Mutating a minibinder against a SnoaL-like protein

The target is a SnoaL-like domain-containing protein from Mycobacteriaceae.

Target sequence: MTGLWSGRYRAEDVVSGDFVGHWPTRDVHGPAELQAVIDDVRRTFRDLQFVIDVGPLHDGDLVAGRWIGTGATRDGPVRYTGNDIIRIANGAIVEYWNGAARA

Starting minibinder: ERVREREEIIAEFVADGDSFDEILAVIHELLKRLPKGASPKDLALLLLLVPYIGFAIFIAFEKKEDEKEEEEEEEEEEE

Folding the sequences together gives this model.
């Protein structure tokens, strides 16, 4: 699918101008801040395998669910879970709640 | 069947740093389709792709908090 589309996409293409993202230790406000964080992590992030454990749940403007992520690091295997909520309006993500935790 | 489909989706988007551009492109397309009617597959993809990026950010934020705690402990020990 994405191989046909070679354009560069940015945070502002998927989140609203008044976007707020909630992580356990910090909030991220707006597409510019989100883009900066994405740019920072894309070079160092290694893949984990995700599966949906519960969901997707969809009601009104909300999509929610629970995922399980597993992988391997230099320090051995790792396992994470997350309960995420995404609010969508006018074709953009307006708010995001990241509920990730190490298992 | 359902497990196989999940594994195929993950494999398509499990890659190096270039995957974030592809993931954003797919999220953008999914967001445009939702007002016309949400399919179960589109919702499942959204719930995999958005949290994939969100998790990468979570890891970076968690690591910075660990580094902050180590610095505070070192300062206390010097006293």
């Amino acid at each position: 699918m994405t191989g046909l589309w070679s354009g560069r996409y940015r945070a502002e293409d998927v989140v609203s101008g008044d976007f707020v993202g909630h992580w356990p230790t910090r909030d991220v406000h707006g597409p510019a801040e989100l883009q900066a964080v994405i740019d920072d992590v894309r070079r160092t992030f290694r893949d984990l395998q995700f599966v949906i454990d519960v969901g997707p749940l969809h009601d009104g403007d909300l999509v929610a669910g629970r995922w399980i992520g597993t992988g391997a690091t230099r320090d051995g295997p790792v396992r994470y879970t997350g309960n995420d909520i995404i609010r969508i309006a006018n074709g953009a993500i307006v708010e995001y709640w990241n509920g990730a935790a190490r298992a | 069947e359902r497990v196989r489909e999940r594994e195929e989706i993950i494999a398509e988007f499990v890659a190096d740093g270039d995957s974030f551009d592809e993931i954003l492109a797919v999220i953008h397309e999914l967001l445009k389709r939702l007002p016309k009617g949400a399919s179960p597959k589109d919702l499942a993809l959204l719930l995999l792709l958005v949290p994939y990026i969100g998790f990468a950010i979570f890891i970076a934020f968690e690591k910075k908090e660990d580094e902050k705690e180590e610095e505070e402990e070192e300062e206390e020990e010097e006293e």

All structures and outcomes here were computed, and none was measured.

Round 1 made His28Lys/Leu47Phe/Phe61Asp in the binder. His28, in helix 1, touched the target's Tyr9 and Asp13. In helix 2, Leu47 lay against target Ile52, Pro56, Ala64 and Gly65, and Phe61 against Trp23, Arg26, Val28 and Val37. The set was predicted to be very harmful. Lys28 hydrogen-bonded to target Asp13, Phe47 reached Trp67 and Asp84, and Asp61 paired with Arg26. Binder Gly54 lost a hydrogen bond, so the bulkier Phe47 may have unseated the helix.

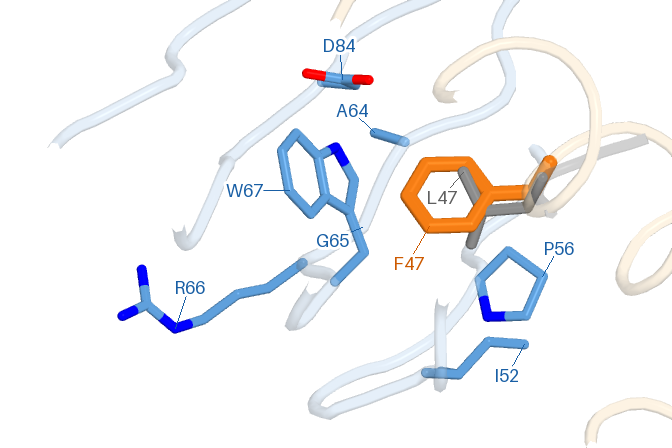
Leu47Phe near target Ile52, Trp67 and Asp84, with the old side chain gray, the new one orange and target residues blue. The close-ups each come from a single predicted structure, whose polar contacts are dashed; the discussion ignores those that don't recur across predictions.

Round 2 tried His28Asn/Phe58His, where Phe58 of helix 2 touched target Pro24, Tyr80 and Ala100. This was predicted to be harmless. Asn28 stayed on target Tyr9, and His58 kept the old partners and added Trp23, suggesting that a polar ring can serve here.

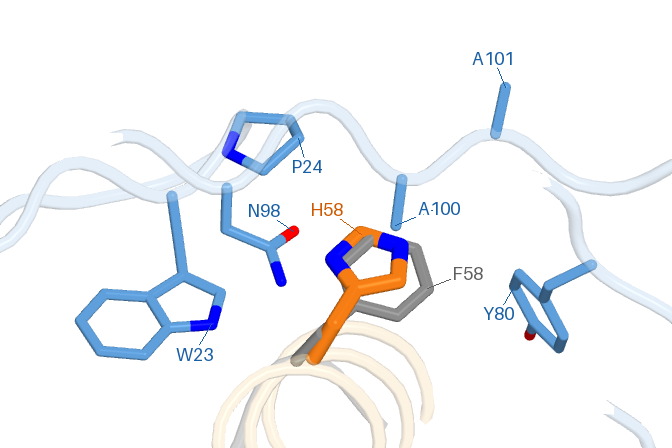
Phe58His beside target Trp23, Pro24, Tyr80 and Ala100.

Round 3 was Leu46Ile/Leu47Asp/Glu65Tyr, all in helix 2. Leu46 grazed target Val63, Ile86 and Ile88, Leu47 covered the Ile52 patch, and Glu65 touched Thr25. The combination was predicted to be severely harmful, and no reliable binding pose emerged. Burying the charge of Asp47 among nonpolar groups is a plausible cause.

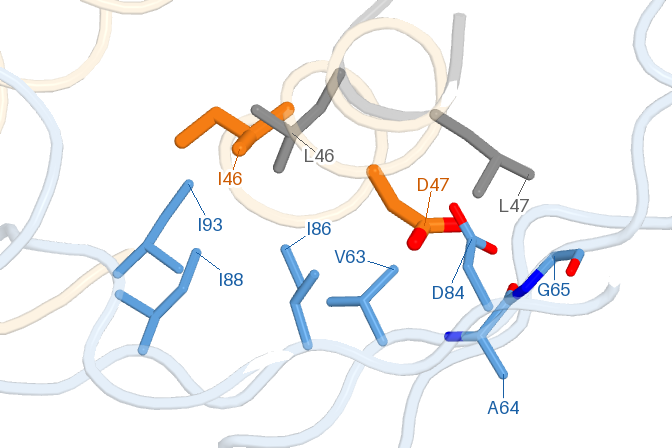
Leu47Asp/Leu46Ile near target Val63, Ala64, Asp84 and Ile86.

Round 4 introduced Ala25Arg/Pro51Ala. Ala25, in helix 1, met target Tyr9, while Pro51, within helix 2, met Trp67 and Asp84. The pair was predicted to be helpful and became the parent sequence. Arg25 still touched Tyr9, and Ala51 kept only Trp67, so added contacts did not explain the gain. Replacing proline may have steadied the helix by restoring a backbone NH, though neither mutation was tested alone.

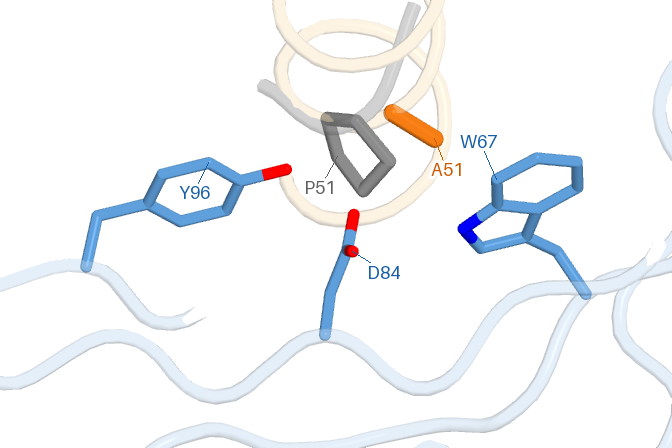
Pro51Ala next to target Trp67, Asp84 and Tyr96.

Round 5 combined Asp21Ser/Phe61Asp. Asp21, in helix 1, now touched target Arg8 and hydrogen-bonded to the Tyr9 backbone, and Phe61 still lay by Trp23. These were predicted to be harmless. Ser21 preserved the hydrogen bond, while Asp61 swapped packing for a hydrogen bond to target Thr25 and a salt bridge to Arg26. That apparently even trade made Asp61 a less likely culprit in round 1.

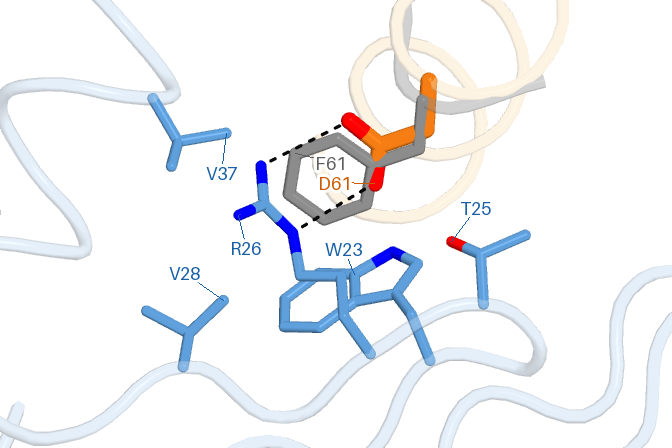
Phe61Asp among target Trp23, Thr25, Arg26 and Val28.

In round 6, Leu48Ile/Ala51Ser altered two helix 2 residues, the first resting on target Phe50, Val51 and Ile52, the second on Trp67. The result was predicted to be neutral. Ile48 lost Val51, and Ser51 touched Phe50 and hydrogen-bonded to Asp84. A small hydroxyl seemed acceptable with an acid nearby to satisfy it.

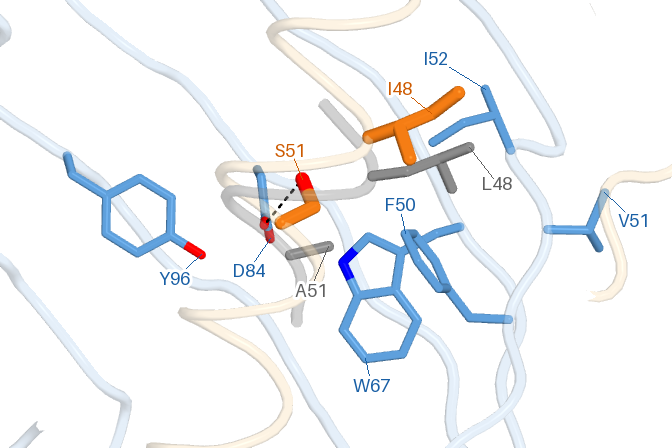
Ala51Ser/Leu48Ile with target Phe50, Ile52, Trp67 and Asp84.

Round 7 tested Phe13Trp/Leu24Thr/Phe61Trp. Phe13, in a loop, brushed target Phe50. Leu24, in helix 1, lay on Tyr9, Arg10 and Val14, and Phe61 on the Trp23 patch. The trio was predicted to be harmful. Trp13 made no lasting contact, while Thr24 and Trp61 kept their partners, leaving the cause unclear. Threonine's smaller nonpolar surface and weaker helix preference may have contributed.

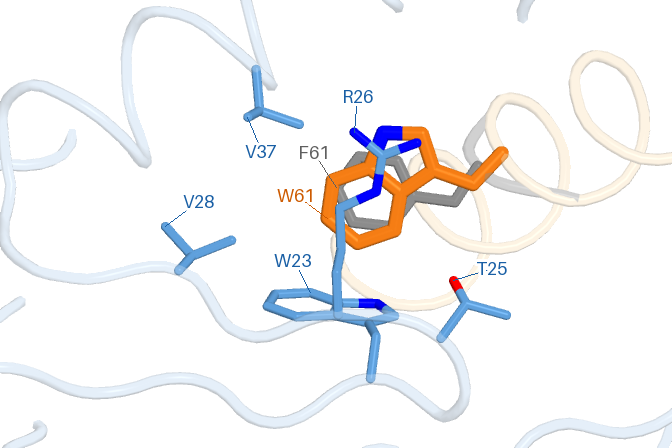
Phe61Trp against target Trp23, Arg26, Val28 and Val37.

Round 8 brought Leu43Tyr/Glu65Gln to helix 2, where Leu43 contacted target Pro56, His58 and Val63, and Glu65 only skimmed Arg26. Both together were predicted to be harmless. Tyr43 held the same partners, implying room for a ring, and Gln65 had no stable contact.

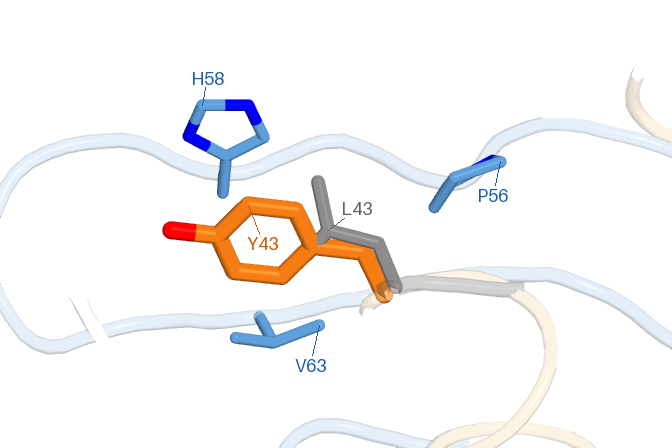
Leu43Tyr beside target Pro56, His58 and Val63.

Round 9 was Ile10Gly/Leu47Ile. Ile10, in a loop, touched target Gln49, and Leu47 by then also reached Val63. The swap was predicted to make little difference. Gly10 gave up its contact, and Ile47 retained target Ile52, Val63 and Ala64, probably enough for a residue so like leucine.

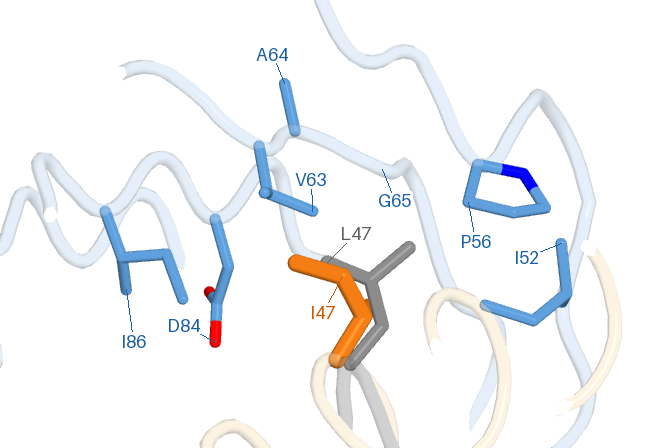
Leu47Ile near target Ile52, Val63 and Ala64.

For round 10, Ala44Lys/Leu48Met replaced the helix 2 residues lying on target Pro56 and on the Phe50 to Ile52 strand, respectively. This was predicted to be harmless. Lys44 still met Pro56, perhaps through its hydrocarbon stem, and Met48 maintained nonpolar contact with Phe50 and Ile52.

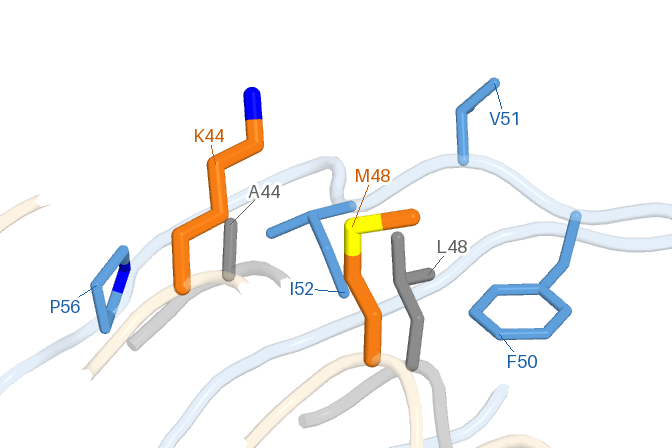
Leu48Met/Ala44Lys by target Phe50, Ile52 and Pro56.

Round 11 applied Phe55Met/Ile59Val to helix 2. Phe55 nestled among target Phe45, Leu48, Phe50, Trp67 and Tyr80, and Ile59 touched Arg43, Phe45 and Tyr80. The change was predicted to be neutral. Met55 kept every partner and Val59 lost only Arg43, so this aromatic pocket seemed to need hydrophobic bulk more than a ring.

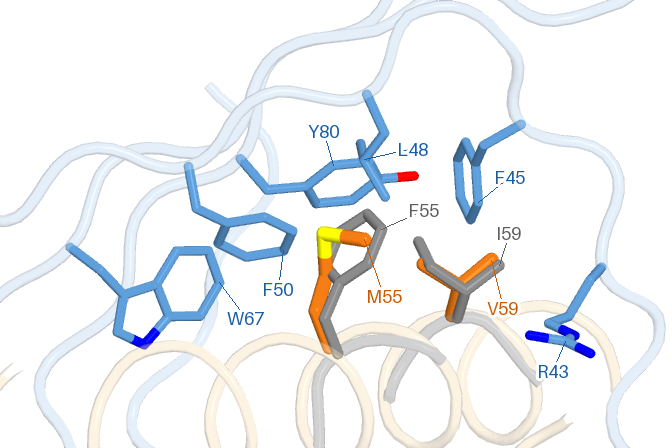
Phe55Met/Ile59Val among target Phe45, Phe50, Trp67 and Tyr80.

Round 12 made Leu24Lys/Leu34Tyr/Leu47Arg. Leu24 covered target Tyr9, Arg10 and Val14, Leu34 of helix 1 grazed Ile88, and Leu47 occupied the Ile52 patch. These were predicted to be strongly harmful, and the binder shifted position. Tyr34 reached target Val63 and Gly60, but Lys24 lost Arg10 and Val14, and Arg47 lost Ile52 and Gly65. Charges at two largely nonpolar sites probably outweighed the new contacts.

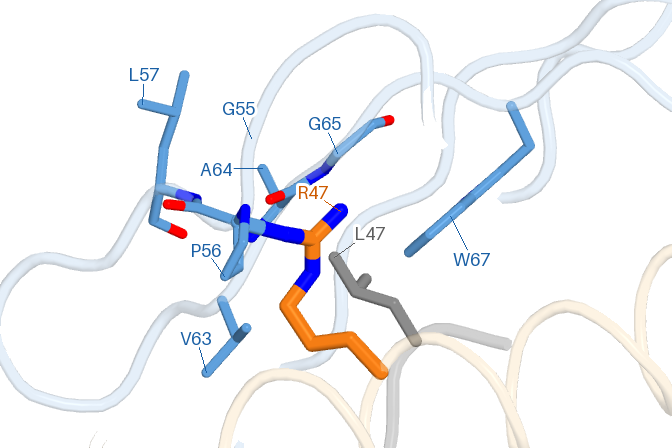
Leu47Arg near target Pro56, Val63 and Ala64.

Round 13 tried Ala11Leu/Asp21Met/Leu47His. Ala11, in a loop, brushed target Asp47 and Leu48, Asp21 engaged Arg8 and Tyr9, and Leu47 again lay by Ile52. The set was predicted to be harmless. Leu11 stayed marginal, Met21 kept only Arg8, and His47 touched target Pro56, Gly65, Arg66 and Asp84. Histidine is smaller than phenylalanine and can remain uncharged, which may explain its acceptance.

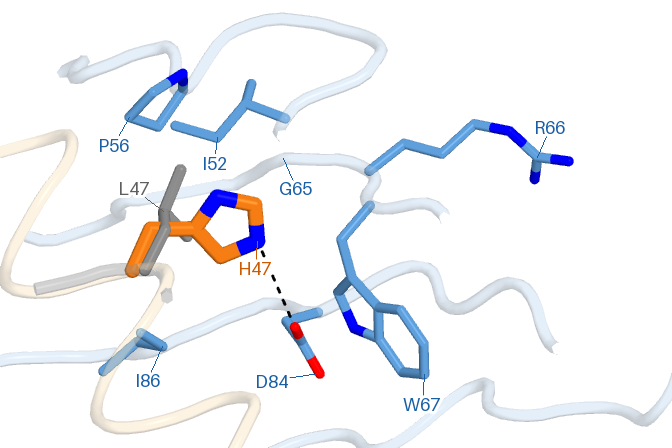
His47, from Leu47His, beside target Pro56, Gly65, Arg66 and Asp84.

Round 14 introduced Ala15Arg/Leu24Arg/Ala38Arg. The two loop alanines lightly touched target Thr44 and His58, respectively, and Leu24 sat on Tyr9, Arg10 and Val14. The three arginines were predicted to be harmful. Arg15 remained peripheral, Arg38 hydrogen-bonded to the target's Gly60 backbone, and Arg24 bonded to the Tyr9 backbone but lost Val14. As with threonine and lysine, a polar residue at 24 may have been a poor substitute for leucine.

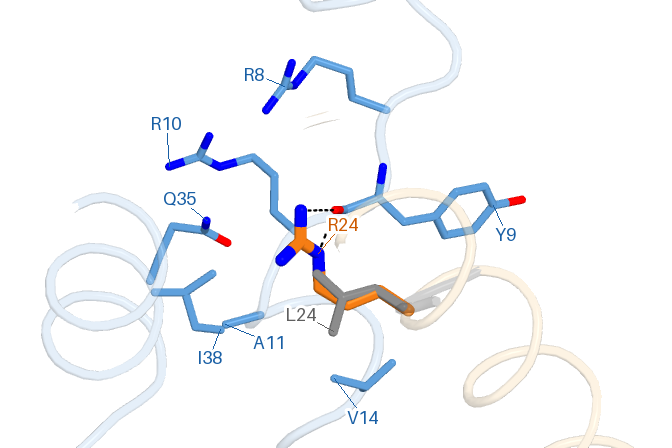
Leu24Arg near target Tyr9, Arg10 and Val14.

Round 15 paired Phe13Glu/Gly54Leu. Phe13 scarcely reached target Phe50, while the backbone of Gly54, in helix 2, hydrogen-bonded to Trp23 and Asn98. This pair was predicted to be harmful. Glu13 found no steady partner. Leu54 pressed against target Trp23 and Tyr96 but lost the Asn98 bond, suggesting that a side chain obstructed the close approach glycine allowed.

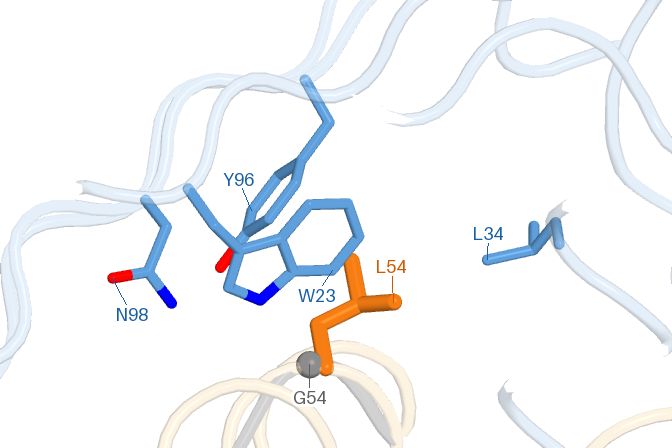
Gly54Leu among target Trp23, Tyr96 and Asn98.

Round 16 was Asp21Ser/Pro40Arg/Ala56Met. Asp21 contacted target Arg8 and Tyr9, and in helix 2, Pro40 grazed Pro56 and Ala56 touched Val41. The combination was predicted to be helpful and became the parent sequence. Ser21 kept the Tyr9 hydrogen bond, Arg40 lay on target Pro56 and bonded to the Gly55 backbone, and Met56 spanned Val41 and Phe45. Since Ser21 had brought no net gain in round 5, the other two were the likelier contributors.

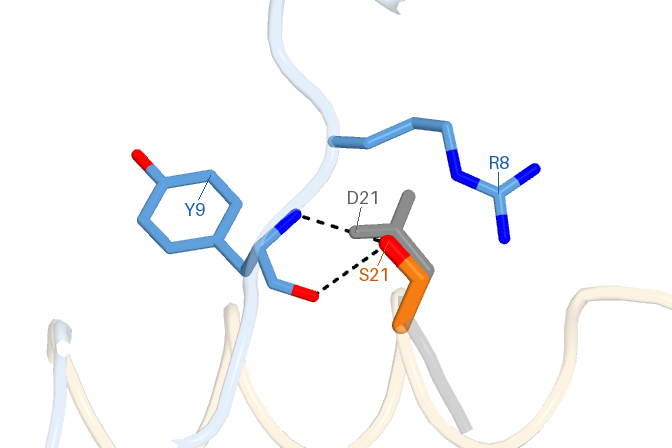
Asp21Ser beside target Arg8 and Tyr9.

The best design, carrying Asp21Ser/Ala25Arg/Pro40Arg/Pro51Ala/Ala56Met, was predicted to be far better than the start and had a confidently modelled interface.

Final sequence: ERVREREEIIAEFVADGDSFSEILRVIHELLKRLPKGASRKDLALLLLLVAYIGFMIFIAFEKKEDEKEEEEEEEEEEE

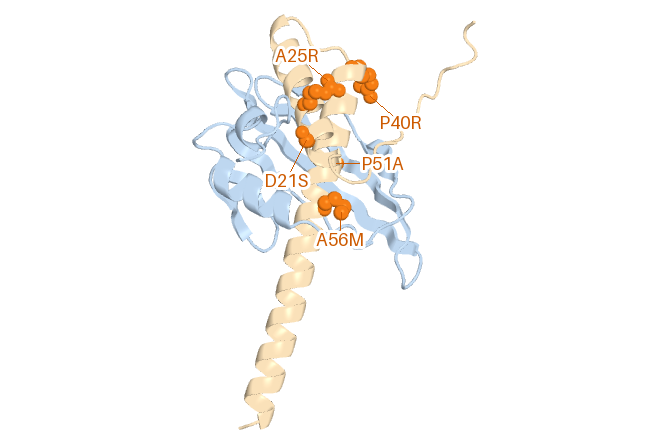
The whole final complex, with the target pale blue, the binder pale orange and side chains differing from the start as orange spheres.

Overall, the predictions favored a largely hydrophobic helix 2. Binder positions 47 and 48 suited medium-sized, uncharged residues near target Ile52 and Phe50, position 51 suited alanine or serine, and glycine at 54 preserved the bonds to target Trp23 and Asn98. Binder 55 suited phenylalanine or methionine in the aromatic pocket, with Met56 alongside on target Val41 and Phe45. In helix 1, Phe20, Leu24 and Leu31 supplied nonpolar contacts, the latter two sharing target Val14. Polar residues fitted at binder 21, 25, 40, 58 and 61, often where target backbone or charges offered partners.

The predictions argued against charge or phenylalanine at binder 47, polar residues at 24, bulk at 54 and proline at 51. Mutations always came in groups, so each of these preferences remains an inference.